Mutating a minibinder against a Sporomusaceae tetratricopeptide repeat protein

The binder covers a helical surface of its target, a tetratricopeptide repeat-containing protein from Sporomusaceae. There, a tryptophan and other nonpolar side chains lie beside several acidic ones.

The target sequence: MLTQEEYQQWIADVRENHFPLSEIIVADMNNWRHRSILARALFRVRKYAPAIELFKSIIDVEVNTEEKDCFTLSEVEDKVWCLTELAMCLWKVTRKRKEALSYCREALLFIDRYPNQFNFMDKCEVWSEIQDFIFFTSKKKIRKGKK

The starting binder, with 76 residues in three helices: NERLIRLFFDFFRAARDYARQVRASPDLGRDAGAIQARYDDMIRNFQLLLAEIARLGLTFDEGFEIKKRFIFPALN

The two are predicted to dock like this:
Amino acid sequence: MLTQEEYQQWIADVRENHFPLSEIIVADMNNWRHRSILARALFRVRKYAPAIELFKSIIDVEVNTEEKDCFTLSEVEDKVWCLTELAMCLWKVTRKRKEALSYCREALLFIDRYPNQFNFMDKCEVWSEIQDFIFFTSKKKIRKGKK
Amino acid sequence: NERLIRLFFDFFRAARDYARQVRASPDLGRDAGAIQARYDDMIRNFQLLLAEIARLGLTFDEGFEIKKRFIFPALN
């Protein structure tokens, strides 16, 4: 499904939108940690459909909790943010709230499953974003003319 | 439980805002006032949350479980 040509075009799209992105840290489309960085950059430049494709290629990957690697986020943290931002992208593109919330639910369950992979402040940040998303997307429209 | 849940929301949001302020402030001397304000707001909200947990006769973990039980149905 994902081709090298599409992947390279998405790197170019991010850079053309003036988002600072080192090509080294996203060069390997077969490395899910690289795909995560590119997906999050695409989200920041409002390229939601490509971001969704990359996030969906990541969310089923089994995390490694035993070894630290060279990335800023641990694998658990990275996956939790991928799930959270996938939900946000899906809302932006499809308005399918229930599907988006299912990924938010999975993110919160992941935090509970790996309690030693999150410091308390990072946990608060993820929870805060999901709580705001739930309320932002759940607002009911007030209908005029009702008694 | 409504006050307890609101205080969890308020504290988590204040903690996020503090963390973001620190990350956005590479010159800590210049931004010290803003960092202190966010820290004080976070601590104030944490103390309100702890007082409500204690008033209800709960541990912190028991209070957090109540918040989770409120939130997880909203995710379906």

All structures and binding effects here come from computation, not measurement. Each mutant is made from and compared with the current lead, initially the starting binder. Mutations are always in the binder, and residues numbered above 100 always belong to the target.

What happens on changing phenylalanine 64 to methionine, where the third helix rests against Trp127? The mutant is predicted to bind far more weakly, with no reliable placement on the target. A flexible chain may be a poor substitute for ring-against-ring packing.

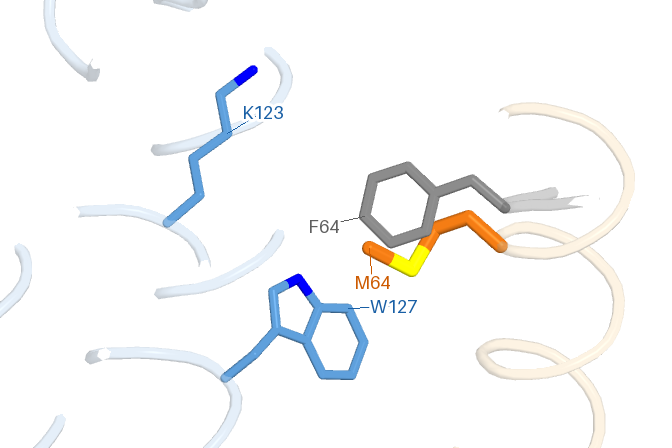
Phenylalanine 64 (gray) to methionine (orange), with target Lys123 and Trp127 in blue. These views use one predicted model apiece and draw its polar contacts as dashes; the text goes by what most predictions agree on, which may be fewer bonds.

What about phenylalanine 9 to tyrosine, arginine 23 to lysine and phenylalanine 60 to leucine? Phe9 touches Gln131 and Phe135, Arg23 pairs with Glu125, and Phe60 has no lasting target contact. Though chemically conservative, the set is predicted to be very damaging. No dependable complex emerges to show why.

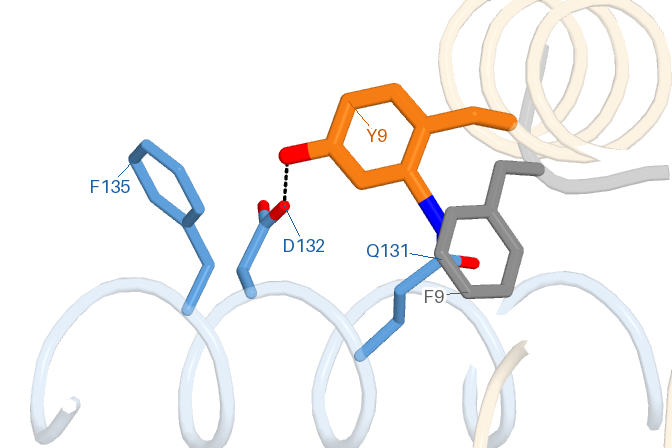
Phenylalanine 9 to tyrosine, near target Gln131, Asp132 and Phe135.

How does arginine 13 to lysine fare with lysine 68 to valine? Arg13 forms a salt bridge with Asp132, while Lys68 pairs with Asp112 and lies against Trp127. Predicted binding is much weaker. Valine cannot keep a salt bridge, which may contribute.

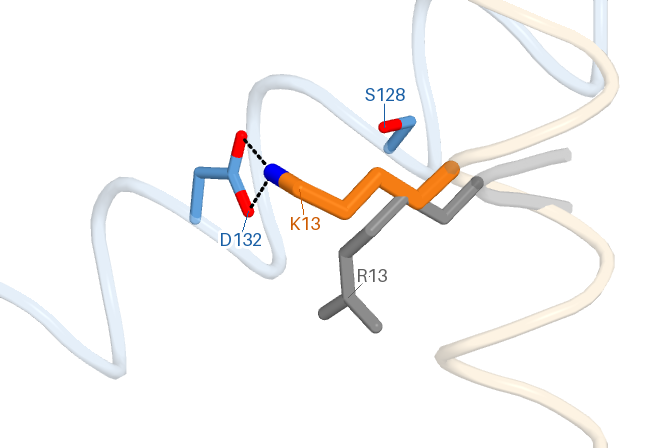
Arginine 13 to lysine, near target Ser128 and Asp132.

What follows from alanine 15 to leucine, arginine 16 to phenylalanine and tyrosine 18 to tryptophan? Ala15 touches Met121 and Cys124, and Tyr18 touches Met121. Arg16 lies along Glu125, hydrogen-bonds to Ser128 and pairs with Glu129 and Asp132. The combination is predicted to be severely damaging, perhaps through crowding and lost charge pairing.

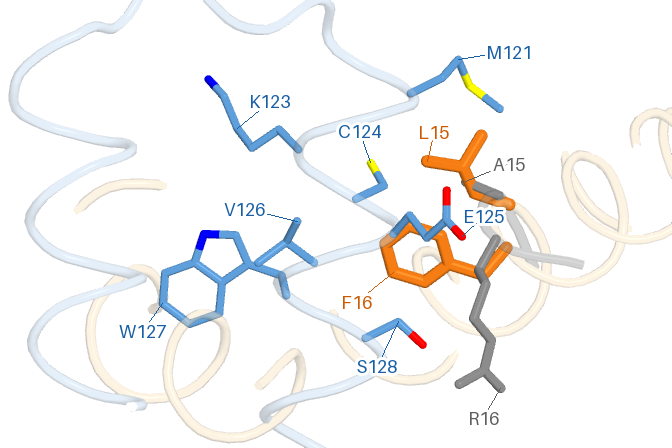
Arginine 16 to phenylalanine and alanine 15 to leucine, overlaid on the lead's pose near target Met121, Cys124 and Ser128.

And phenylalanine 64 to glutamine, back beside Trp127? This mutant is predicted to bind far more weakly. With both glutamine and methionine faring poorly as single mutations, the aromatic ring itself probably matters.

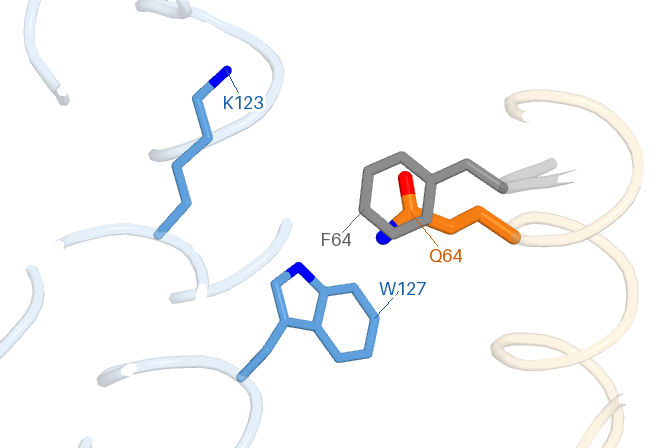
Phenylalanine 64 to glutamine, near target Lys123 and Trp127.

What does arginine 20 to alanine do alongside phenylalanine 60 to valine? Arg20 pairs with Glu125 and Glu129, while Phe60 has no regular target partner. The pair is predicted to be highly damaging. Lost salt bridges or poorer packing within the binder could be responsible.

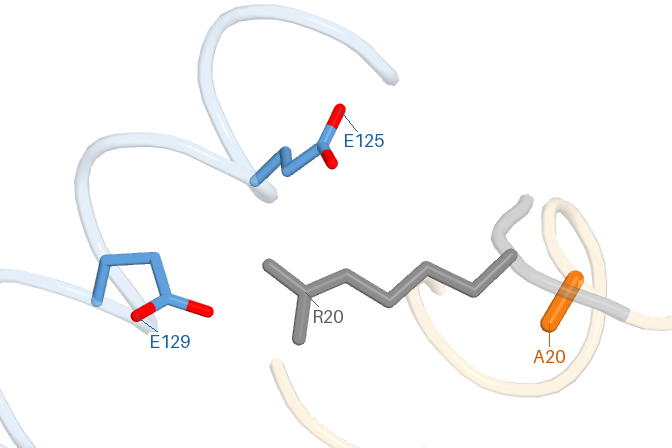
Arginine 20 to alanine, near target Glu125 and Glu129.

What of arginine 13 to isoleucine, arginine 16 to tyrosine and alanine 74 to aspartate? Both arginines pair with Asp132, Arg16 also with Glu129, and Ala74 grazes Leu101 and Ile134. Predicted binding falls steeply. Removing positive charges while adding a negative one probably suits this acidic surface poorly.

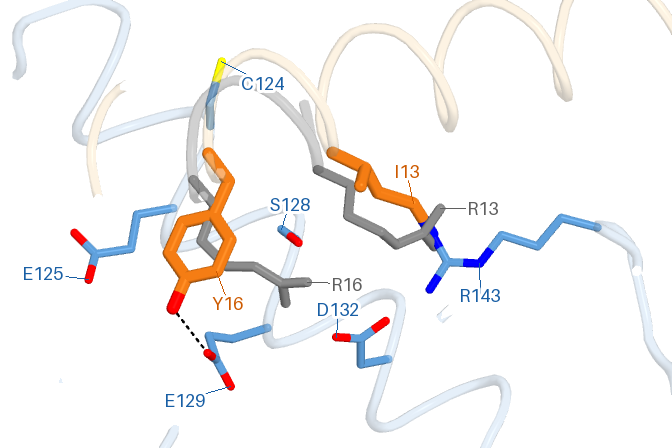
Arginine 16 to tyrosine and arginine 13 to isoleucine, near target Glu125, Glu129 and Asp132.

How does the binder respond to arginine 16 to lysine, methionine 42 to leucine and isoleucine 71 to lysine? The original residues meet the acidic patch, Met121 and Trp127, respectively. It is predicted to bind more weakly. It also sits differently, with Leu42 against Trp127 and neither new lysine in sustained contact, so the cause is hard to assign.

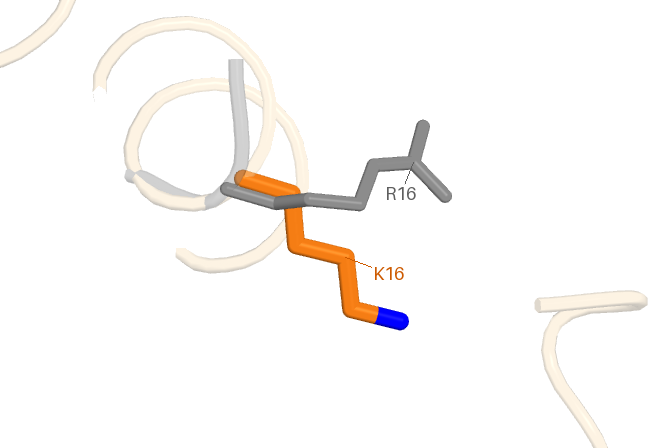
Arginine 16 to lysine, with the old binder overlaid on the new pose and no target residue near enough to draw.

What comes of phenylalanine 72 to isoleucine, alanine 74 to leucine and leucine 75 to aspartate? Phe72 covers Arg105, Leu108 and Leu109, Ala74 skims Leu101 and Ile134, and Leu75 contacts Leu101, Arg105 and Ile134. Together they are predicted to be very damaging. Aspartate among nonpolar neighbours is one plausible cause.

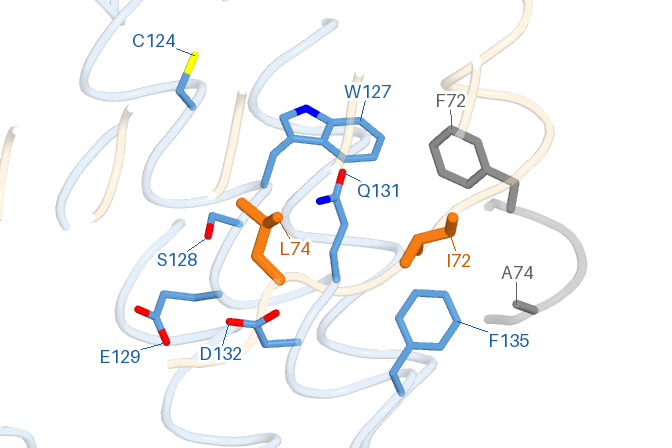
Phenylalanine 72 to isoleucine and alanine 74 to leucine, overlaid on the lead's pose with target Trp127, Gln131 and Phe135.

What about alanine 15 to glutamine, arginine 23 to methionine and isoleucine 71 to glutamate? Ala15 sits against Met121 and Cys124, Arg23 pairs with Glu125, and Ile71 touches Trp127. Much weaker binding is predicted, possibly because polar groups enter nonpolar contacts while a salt bridge disappears.

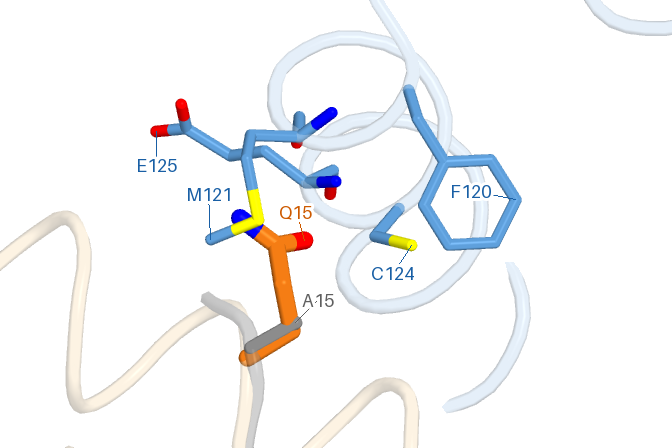
Alanine 15 to glutamine, overlaid on the lead's pose near target Met121 and Cys124.

How do arginine 13 to valine and alanine 74 to glycine fare, at the salt bridge to Asp132 and the faint contact with Leu101 and Ile134? They are predicted to be strongly damaging. Valine carries no charge, and both replacements may make their helices less stable.

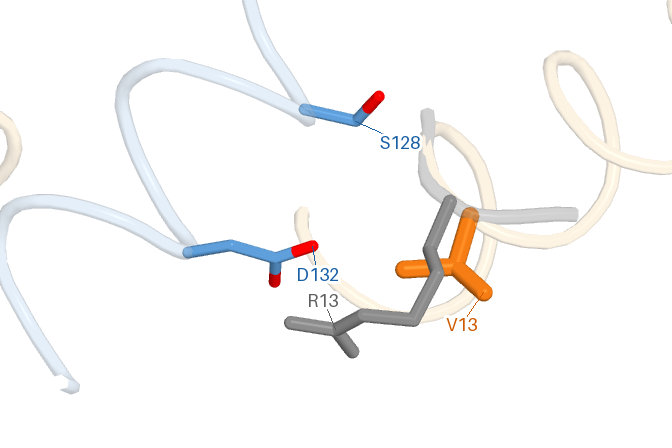
Arginine 13 to valine, near target Ser128 and Asp132.

What if arginine 13 to glutamate accompanies leucine 75 to phenylalanine? Arg13 pairs with Asp132, and Leu75 nestles among Leu101, Arg105 and Ile134. The mutant is predicted to bind far more weakly. Glutamate may repel Asp132, and the ring may fit poorly.

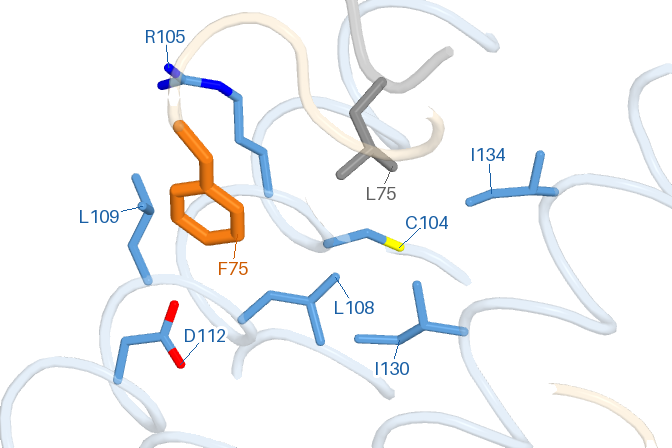
Leucine 75 to phenylalanine, overlaid on the lead's pose near target Arg105, Leu108 and Ile134.

And arginine 13 to lysine, opposite Asp132, with phenylalanine 72 to methionine, over Arg105, Leu108 and Leu109? This pair is predicted to be damaging. Met72 keeps those neighbours and adds a backbone hydrogen bond to Arg105, but Lys13 only brushes Ser128, and Phe9 loses Phe135. Arginine's longer reach may be needed to engage Asp132.

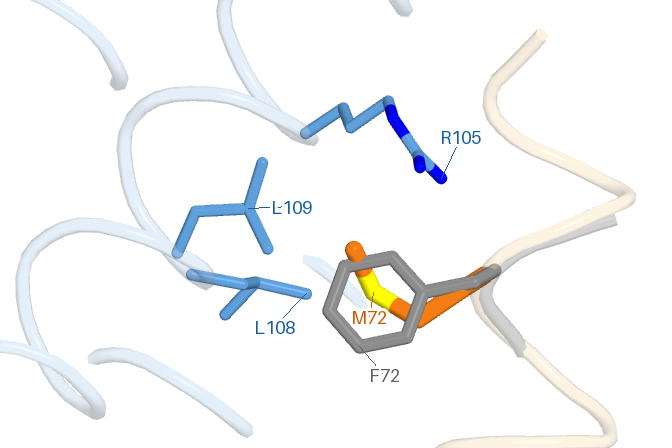
Phenylalanine 72 to methionine, near target Arg105, Leu108 and Leu109.

What results from tyrosine 18 to leucine, arginine 20 to tyrosine and arginine 23 to serine? Tyr18 touches Met121, both arginines pair with Glu125, and Arg20 also reaches Glu129. Predicted binding weakens greatly. Losing both salt bridges to Glu125 may contribute, though there is no trustworthy complex to inspect.

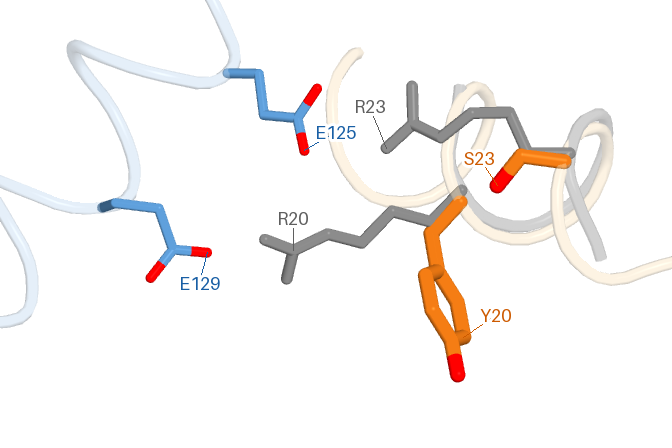
Arginine 20 to tyrosine and arginine 23 to serine, overlaid on the lead's pose near target Glu125 and Glu129.

What about phenylalanine 9 to methionine, arginine 20 to tyrosine and lysine 67 to methionine? Phe9 touches Gln131 and Phe135, Arg20 pairs with Glu125 and Glu129, and Lys67 lies on Trp127 and hydrogen-bonds to Gln131. The mutant is predicted to bind more tightly and becomes the current lead.

Met9 keeps the old packing and adds a backbone hydrogen bond to Gln131, Tyr20 hydrogen-bonds to Glu129, and Met67 stays on Trp127 without lysine's hydrogen bond. The binder's Phe12 also gains Ser128 and Gln131. The first helix may sit more snugly, though no one mutation can be credited.

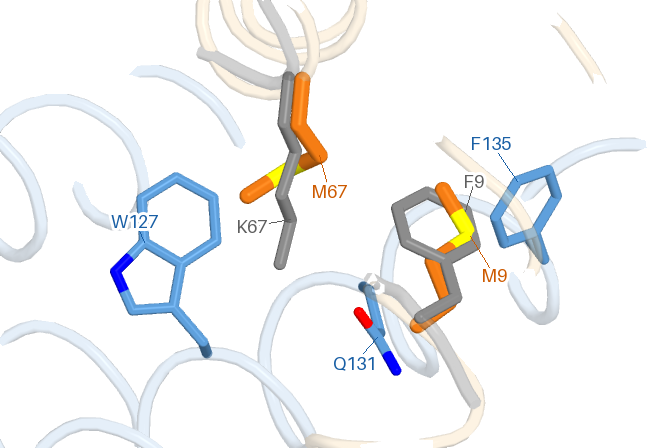
Phenylalanine 9 to methionine and lysine 67 to methionine, near target Trp127, Gln131 and Phe135.

How does alanine 19 to leucine fare with alanine 34 to arginine? Ala19 hardly reaches Met121 and Glu125, and Ala34 has no lasting target contact. The pair is predicted to be advantageous, and both are carried forward. Leu19 now rests against Met121 and Glu125, while Arg34 finds no stable partner. Leucine probably fills a gap, although it is not tested alone.

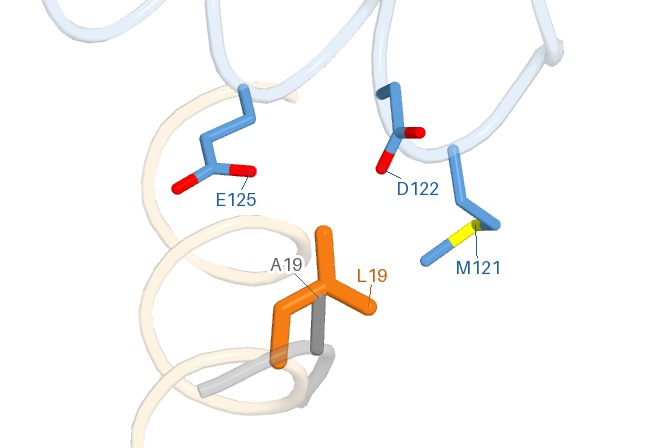
Alanine 19 to leucine, near target Met121, Asp122 and Glu125.

What does phenylalanine 72 to tyrosine do to the contact with Arg105, Leu108 and Leu109? It is predicted to be tolerated, with binding essentially unchanged, and the current lead keeps phenylalanine. Tyr72 retains only Leu108 of those partners but hydrogen-bonds to Asp112, apparently an even trade.

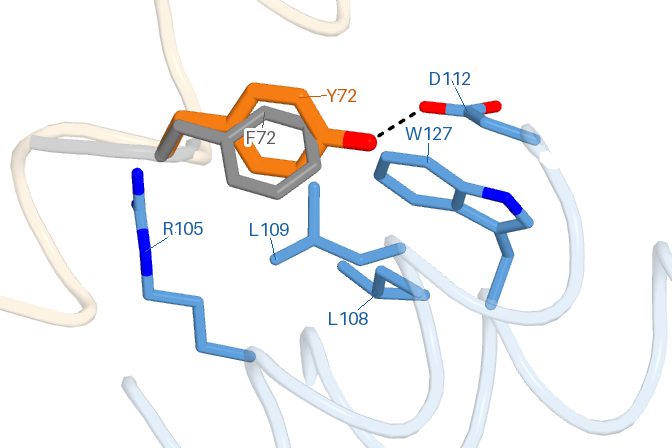
Phenylalanine 72 to tyrosine, near target Arg105, Leu108, Leu109 and Asp112.

What follows from phenylalanine 11 to isoleucine, tyrosine 20 to phenylalanine and leucine 75 to lysine? Phe11 touches Phe120 and Cys124, Tyr20 hydrogen-bonds to Glu129, and Leu75 meets Leu101, Cys104, Arg105 and Ile134. The set is predicted to be severely damaging. Reduced packing, the missing hydroxyl or a positive charge beside Arg105 could each contribute.

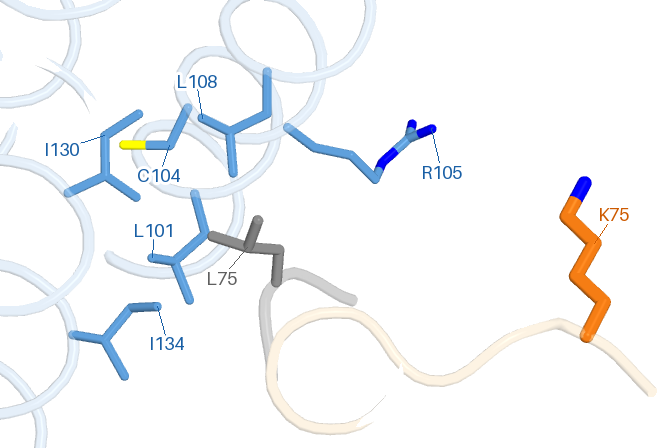
Leucine 75 to lysine, overlaid on the lead's pose near target Leu101, Arg105 and Ile134.

And alanine 74 to leucine alone, where the alanine now rests on Ile134? The mutant is predicted to bind more tightly and becomes the current lead. Leu74 spans Ile134 and Phe135, and the binder's Phe70 also gains Phe135, probably burying more nonpolar surface. Its earlier poor showing therefore likely reflects the accompanying mutations at 72 and 75, though the lead has also changed since.

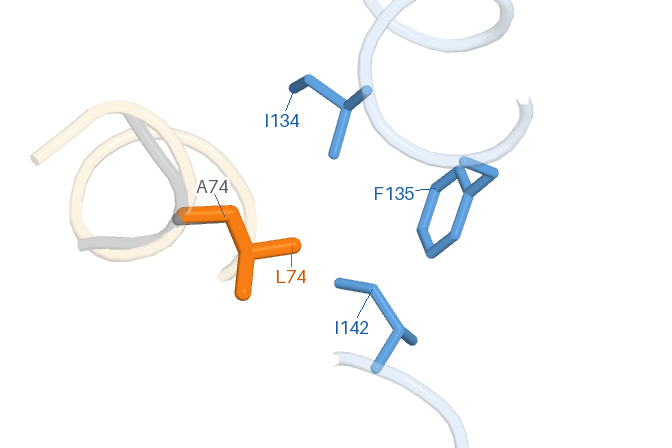
Alanine 74 to leucine, near target Ile134, Phe135 and Ile142.

This is the best design overall, predicted to bind far more tightly than the starting binder. It carries Met9, Leu19, Tyr20, Arg34, Met67 and Leu74.

Its sequence: NERLIRLFMDFFRAARDYLYQVRASPDLGRDAGRIQARYDDMIRNFQLLLAEIARLGLTFDEGFEIMKRFIFPLLN

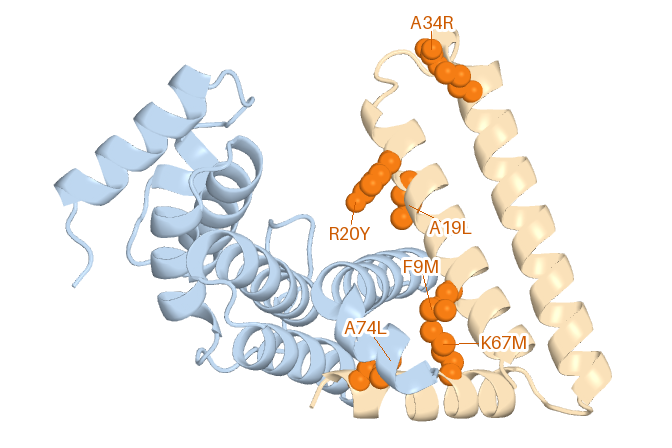
The final complex, with the target pale blue, the binder pale orange and the mutated side chains as orange spheres.

What, then, does this target want from a binder? The predictions favor nonpolar packing around Trp127, from an aromatic ring at binder position 64 together with Phe12, Met67 and Ile71, while Lys68 also reaches Asp112. Phe11, Ala15, Tyr18, Leu19 and Met42 cover the patch formed by Phe120, Met121 and Cys124. Leucine is favored over alanine at 74, joining Met9 and Phe70 around Phe135. Position 72 accepts phenylalanine or tyrosine, and leucine suits 75. Opposite the acidic Glu125, Glu129 and Asp132, the favored designs keep arginines at 13, 16 and 23, while 20 can hold a hydrogen-bonding tyrosine.

The predictions argue most directly against removing the ring at 64. They also disfavor replacing those arginines, even with lysine, enlarging Ala15, shrinking Phe60, or putting a charge at 71 or 75, though these cautions rest on mutants with several changes at once.